Nanobody variants against a Streptomyces DUF4873 domain-containing protein

Target sequence: MSQLPTPPVPAPSEPHDEGYTGPATLVVRAAGDSTAEFTVEAVLRGHFQPIDGRYHWYGRLAAHPELSELLAGKRTPAVLYTPEGEARGDLSDPDPWNRYRIDGTSRPPFRLQQALNTD

Starting nanobody, numbered sequentially along the chain: AVQLQASGGGFVQPGGSLRLSCAASGFTHSILSMGWFRQAPGKEREFVSAITLFVGRTYYADSVKGRFTISRDNSKNTVYLQMNSLRAEDTATYYCAAEVLTKSPLLKFDYWGQGTQVTVSS

Predicted starting complex, target first:
Amino acid sequence: MSQLPTPPVPAPSEPHDEGYTGPATLVVRAAGDSTAEFTVEAVLRGHFQPIDGRYHWYGRLAAHPELSELLAGKRTPAVLYTPEGEARGDLSDPDPWNRYRIDGTSRPPFRLQQALNTD
Amino acid sequence: AVQLQASGGGFVQPGGSLRLSCAASGFTHSILSMGWFRQAPGKEREFVSAITLFVGRTYYADSVKGRFTISRDNSKNTVYLQMNSLRAEDTATYYCAAEVLTKSPLLKFDYWGQGTQVTVSS
Repeated sequence: MSQLPTPPVPAPSEPHDEGYTGPATLVVRAAGDSTAEFTVEAVLRGHFQPIDGRYHWYGRLAAHPELSELLAGKRTPAVLYTPEGEARGDLSDPDPWNRYRIDGTSRPPFRLQQALNTD
Repeated sequence: AVQLQASGGGFVQPGGSLRLSCAASGFTHSILSMGWFRQAPGKEREFVSAITLFVGRTYYADSVKGRFTISRDNSKNTVYLQMNSLRAEDTATYYCAAEVLTKSPLLKFDYWGQGTQVTVSS
């Protein structure tokens, strides 16, 4: 079996193909003024929404029992850090397996093809 | 009650080095990022560098990349800016800033120190 060169990168994807799947660090405000930190697996996507002129990103975090106990189903502000970036979002809408949704309207916590880190 | 104490400024020749320090007090575990901004007379305050305290990711303005290094010491609630290969254009008052977990956008710094003067001249 001969070794082949690396194939060319495909044509640019549509905006809704942007995202991130993998490990992330989640930081949440705990009771009082303390913070809590979790390592979670995240599946994130995003797109630019022309109607409101903002980038929307969203996804799901794998179930984490200590996180679920802390959140108790309440919509909770958080920061999500991935190897590709970070963003502030909100945790909400746990499913029956306690996988929380996270979403935000900002530059996403992952790399965009044309994203700049200088602003 | 949050306080940011910046120090380490001074007078240095071009090509020299300085190390700035910023010690945070009155914080608990809510500081997300700390960073440095600078303002020269007659100019707008500009971003220099920042570090995310939970993951240690660093950011630099293009004008300082390769010359400045930001680091942290979480045990002392302190960040450092190592400034090498200094140039006259680096002359400014350097301000330490901190971002806490709020509803504000990320890297919008809510707390500011008094600043420390850096002067690069022959």

All structures here are computed models, and all binding outcomes are predictions drawn from them rather than measurements.

1. With His29Ser + Thr102Asp + Leu106Glu in place, the binder is predicted to bind the target better. In CDR1, His29 has no steady contact, while Ser29 grazes target Asp33. In CDR3, Thr102 only brushes target Arg29 and Arg88, whereas the negatively charged Asp102 forms a salt bridge with Arg88. Glu106 gives up the packing of Leu106 against target Val79 and Arg88. This comparison cannot assign the gain to any one replacement, and all three are carried forward.

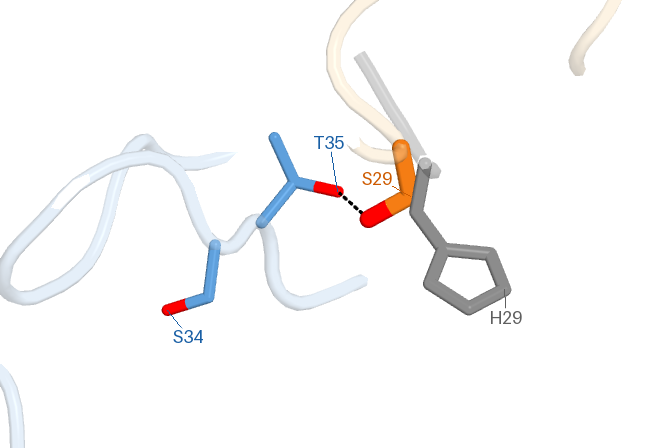
His29Ser is shown with the old side chain in gray, the new one in orange, and target Ser34 and Thr35 in blue. Each close-up shows one of several predicted models, with close polar atoms joined by dashes; only those that persist from model to model count as bonds in the text.

2. With Arg57Lys, the binder is expected to hold the target far less firmly than the best design so far. Arg57, in CDR2, hydrogen-bonds to the backbone of target Thr82 and Pro83, rests on Gly85 and forms a salt bridge with Glu86. The variant cannot be placed reliably on the target. Lysine keeps the charge, so the loss probably reflects arginine's reach and its ability to donate hydrogen bonds across a broad, flat group. Arg57 stays.

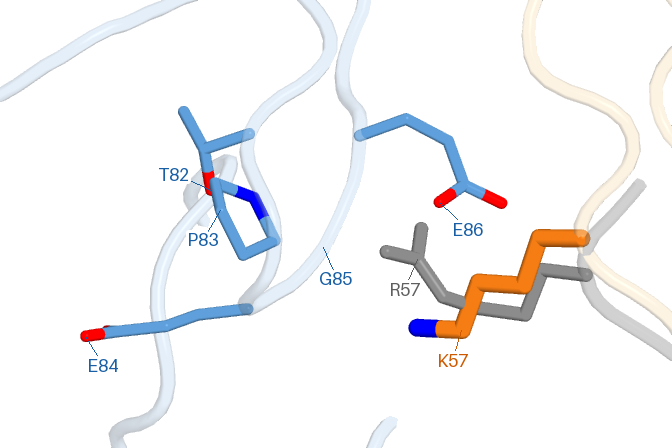
Arg57Lys is shown beside the target stretch from Thr82 to Glu86.

3. For Asp102Thr, predicted binding stays about level. The salt bridge from this CDR3 position to target Arg88 becomes a hydrogen bond, which appears to serve equally well. Since this undoes one replacement from variant 1, that earlier gain probably owes more to His29Ser, Leu106Glu or both. The best design so far keeps Asp102.

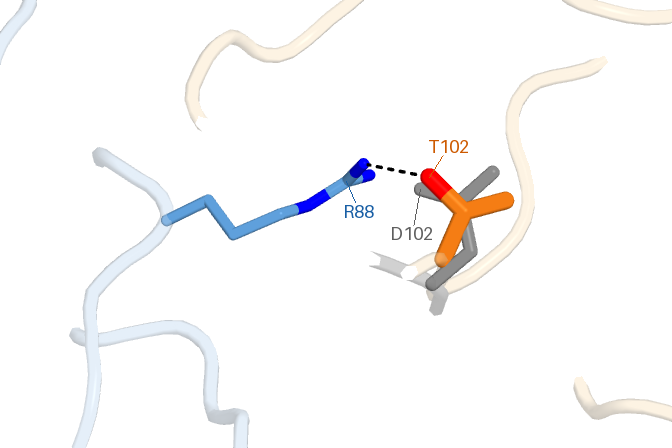
Asp102Thr is shown with target Arg88.

4. With Ser29Lys + Leu32Phe + Leu101Gln in place, the binder is predicted to bind far worse. In CDR1, Ser29 lightly touches target Asp33, and Leu32 sits against target Val79. In CDR3, Leu101 lies against target Val28, Arg29 and Ala78 and makes a backbone hydrogen bond to Arg29. The new contacts are uncertain. Phenylalanine may crowd the target's strands, and polar glutamine may suit a largely nonpolar patch poorly, but the effects cannot be separated. None is kept.

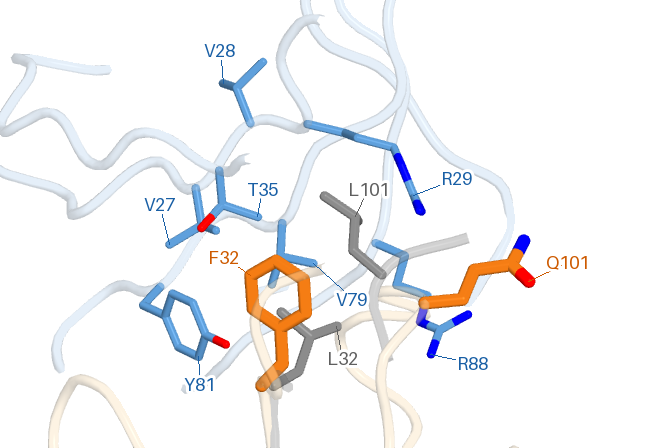
Leu101Gln and Leu32Phe are laid onto the earlier design's pose, with target residues including Val28, Arg29 and Val79.

5. With Phe54Val, the modelled binder holds the target less firmly. The CDR2 ring of Phe54 spans target Val27, Glu37 and Tyr81, all on strands. The valine variant has no dependable modelled position. Valine is also hydrophobic, but is probably too small to cover the same surface. Phe54 is retained.

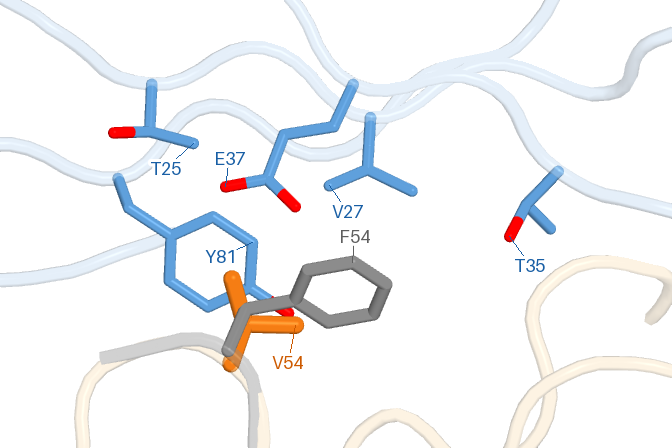
Phe54Val is shown with target Thr25, Val27, Thr35, Glu37 and Tyr81.

6. For Phe54Pro, predicted binding goes down sharply. The ring that covers target Val27, Glu37 and Tyr81 is again removed, and the model settles on no clear arrangement. Proline also restricts the backbone and lacks an amide hydrogen, so a distorted CDR2 could explain why it fares worse than valine. It is not kept.

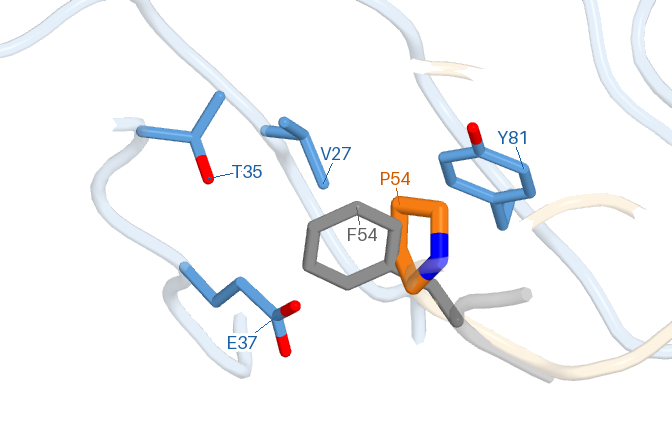
Phe54Pro is shown with target Val27, Thr35, Glu37 and Tyr81.

7. With Thr28Lys + Tyr59His + Lys103Trp in place, the binder is expected to bind worse. Beforehand, Thr28 in CDR1 rests on target Asp33, Tyr59 in CDR2 hydrogen-bonds to target Glu86, and Lys103 in CDR3 skims target Pro77. How the variant sits is unresolved. The shorter histidine may fail to reach Glu86, although either of the other replacements could be responsible. All three are dropped.

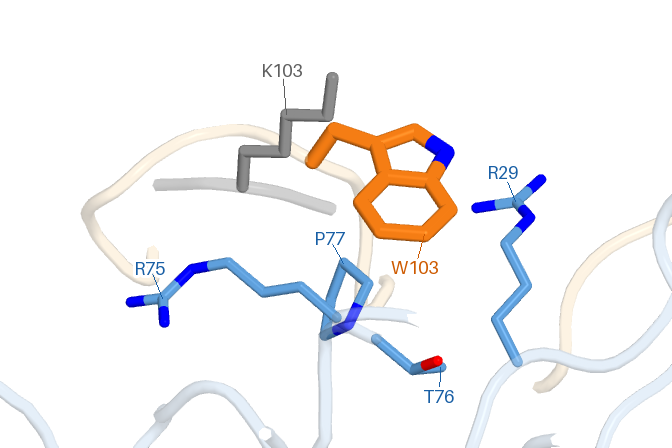
Lys103Trp is laid onto the earlier design's pose, with target Arg29, Arg75, Thr76 and Pro77.

8. With Tyr59Phe + Ser104Thr + Asp110Lys, the binder is predicted to hold the target far less firmly. Phenylalanine lacks the hydroxyl through which Tyr59 bonds to target Glu86. Ser104 and Asp110, in CDR3, both make glancing contact with target Arg88, which a lysine might repel. The lost hydroxyl and the reversed charge are both plausible causes, but neither is isolated and no trustworthy complex emerges. The best design so far is unchanged.

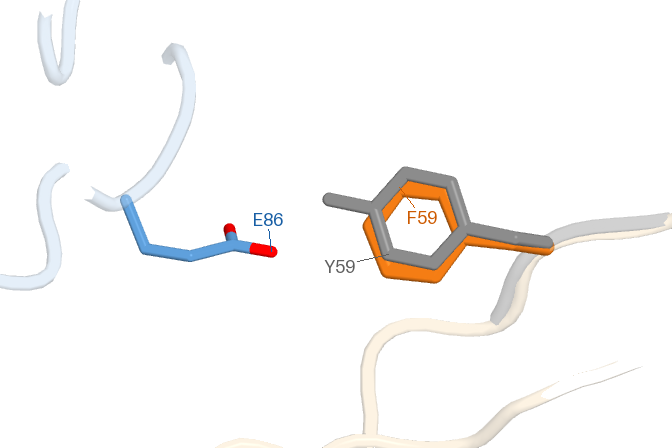
Tyr59Phe is laid onto the earlier design's pose, with target Glu86.

9. For Ser30Tyr + Thr52Lys + Ser104Trp, computed binding falls steeply. Ser30 in CDR1 sits against target Thr35, Thr52 in CDR2 lies on target Tyr81, and Ser104 in CDR3 just reaches target Arg88. Each small side chain becomes a much larger one, so crowding is a reasonable guess, though the model is too uncertain to show where. None is carried forward.

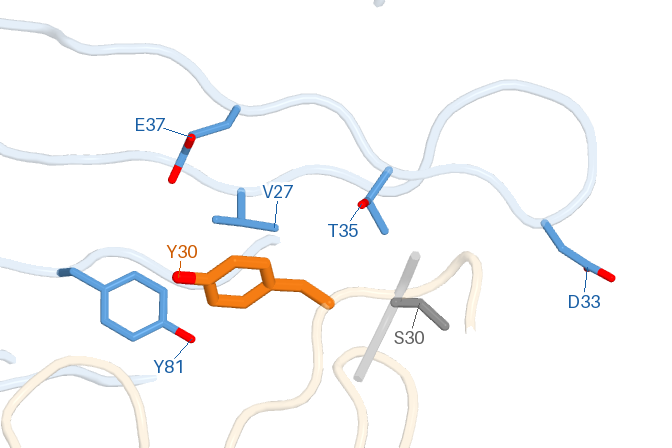
Ser30Tyr is shown with target Val27, Asp33, Thr35, Glu37 and Tyr81.

10. With Ser29Arg + Phe54Val + Pro105Tyr in place, the binder is predicted to bind worse. Ser29 only grazes target Asp33 and Pro105 in CDR3 has no steady contact, whereas Phe54 covers target Val27, Glu37 and Tyr81. The new contacts cannot be assigned. Phe54Val alone gives a similar setback in variant 5, so the missing ring could account for this one, with no evident rescue by the other replacements. The set is discarded.

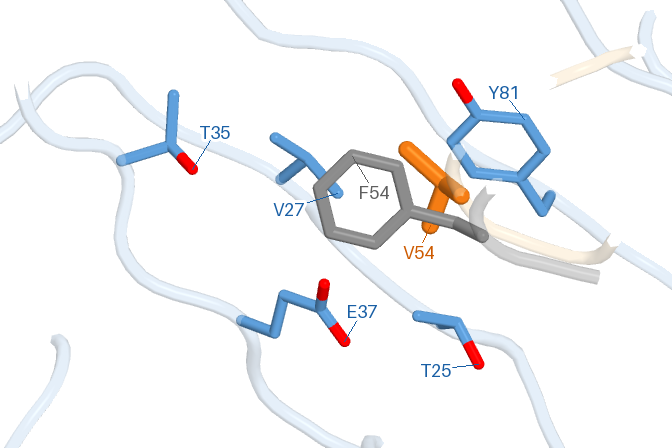
Phe54Val is shown among target Thr25, Val27, Thr35, Glu37 and Tyr81.

11. With Ser30Leu + Phe54Ile + Lys108Glu, the binder is expected to hold the target much less firmly. Leucine adds bulk where Ser30 meets target Thr35, and isoleucine replaces the flat ring over target Val27, Glu37 and Tyr81 with a branched chain. Lys108, in CDR3, has only marginal contact with target Arg88 before its charge is reversed. The variant finds no convincing fit. This agrees with a preference for a ring at binder position 54, without singling out that replacement. None is kept.

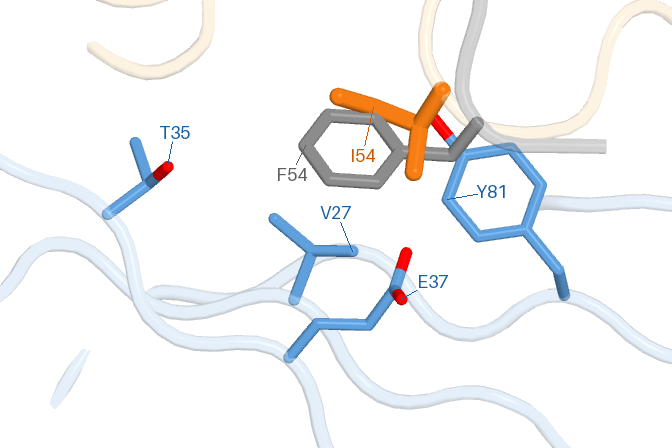
Phe54Ile is shown with target Val27, Thr35, Glu37 and Tyr81.

12. For Val55Tyr, predicted binding drops by a large margin. Val55, in CDR2, nestles against target Tyr81, which binder Thr52 and Phe54 also contact. The tyrosine variant cannot be positioned with confidence. There is probably room here for a compact nonpolar side chain but not for another ring. Val55 stays.

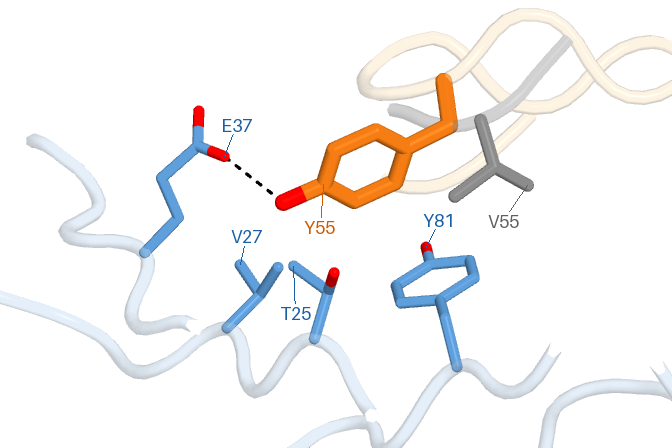
Val55Tyr is shown with target Thr25, Val27, Glu37 and Tyr81.

13. With Glu99Phe in place, the modelled binder binds far worse. Glu99, at the start of CDR3, lies against target Arg88 and forms a salt bridge with it. The variant's placement is unclear. Phenylalanine cannot supply that charge pairing, and its bulk may also disturb the base of the loop. Glu99 is retained.

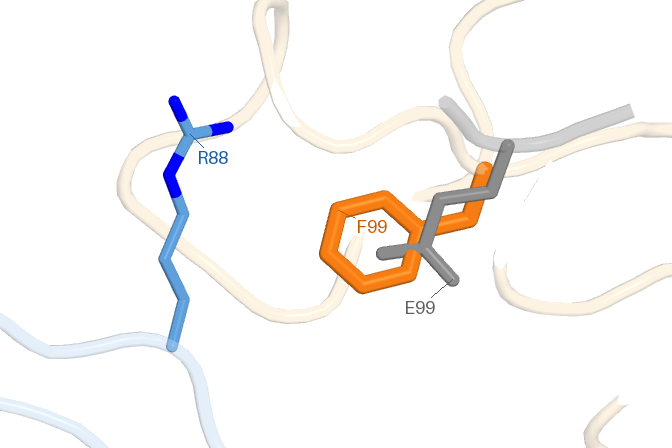
Glu99Phe is shown with target Arg88.

14. With Lys103Asp, the binder is predicted to hold the target more firmly. Lys103 only skims target Pro77, whereas Asp103 forms a salt bridge with target Arg29 and a backbone hydrogen bond to target Arg88. An acid probably suits this arginine-rich patch better than another positive charge. Other CDR3 contacts shift too: binder Leu107 settles against target Ala87 and Arg88, while that arginine loses its salt bridge with binder Glu99 and its backbone hydrogen bond with binder Val100. This variant becomes the best design so far.

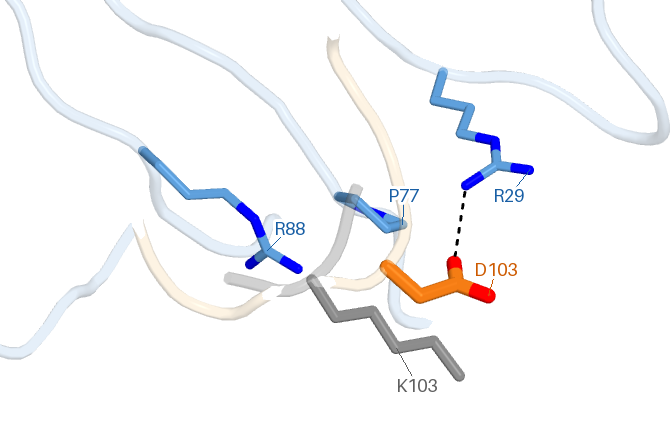
Lys103Asp is shown with target Arg29, Pro77 and Arg88.

15. For Asp102Thr, now made alongside Asp103, predicted binding goes up greatly. In the best design so far, Asp102 no longer has its salt bridge and merely brushes target Arg29, Pro77 and Arg88. Thr102 makes a backbone hydrogen bond to Arg88. The same replacement makes little difference in variant 3, so its value appears to depend on the neighboring residue. Removing one of two adjacent negative charges may let the loop lie more favorably on the target. Thr102 is kept.

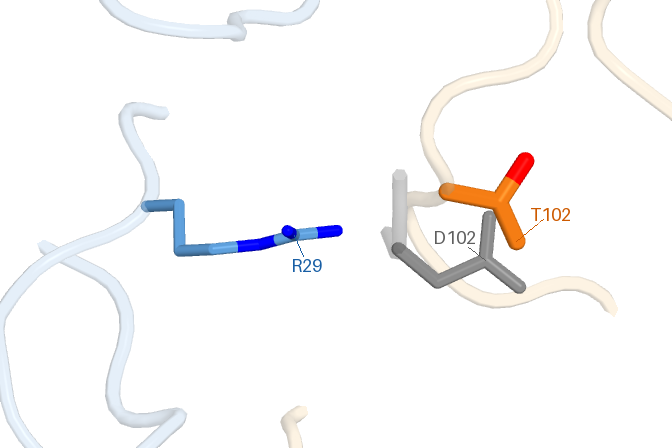
Asp102Thr is shown with target Arg29.

Variant 15 is the best design overall and is predicted to bind far better than the starting nanobody, from which it differs by His29Ser + Lys103Asp + Leu106Glu.

Final sequence: AVQLQASGGGFVQPGGSLRLSCAASGFTSSILSMGWFRQAPGKEREFVSAITLFVGRTYYADSVKGRFTISRDNSKNTVYLQMNSLRAEDTATYYCAAEVLTDSPELKFDYWGQGTQVTVSS

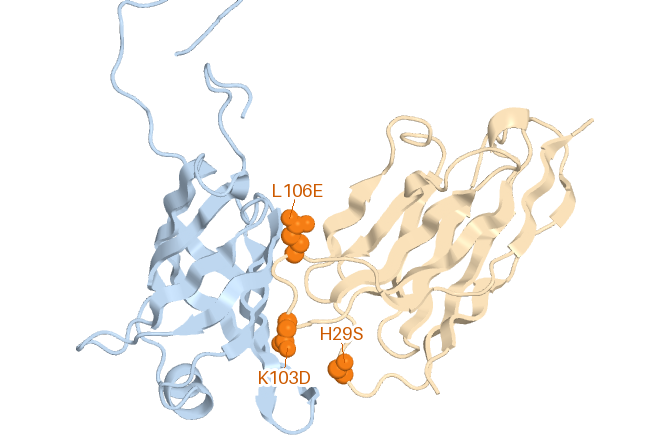
The final complex is shown with the target in pale blue, the binder in pale orange, and the side chains that differ from the start as orange spheres.

The predictions favor a binder whose CDR2 fits closely around target Tyr81, with an aromatic ring at Phe54 and a compact nonpolar side chain at Val55. They also favor arginine over lysine at binder position 57, where it engages both the target backbone and target Glu86. Binder Ser30, Leu32, Thr52, Tyr59 and Leu101 extend the interface, but the case for keeping them small, aliphatic or, for Tyr59, hydroxyl-bearing rests on contacts and combined replacements alone.

In CDR3, the predictions favor neutral Thr102 beside acidic Asp103, which pairs with target Arg29. Binder Thr102 and Ser104 make backbone hydrogen bonds to target Arg88, and hydrophobic Leu107 covers target Val79 and Glu86 through Arg88. The models argue against removing the ring at binder position 54, introducing a bulky aromatic at 55 or 99, and placing aspartates at both 102 and 103.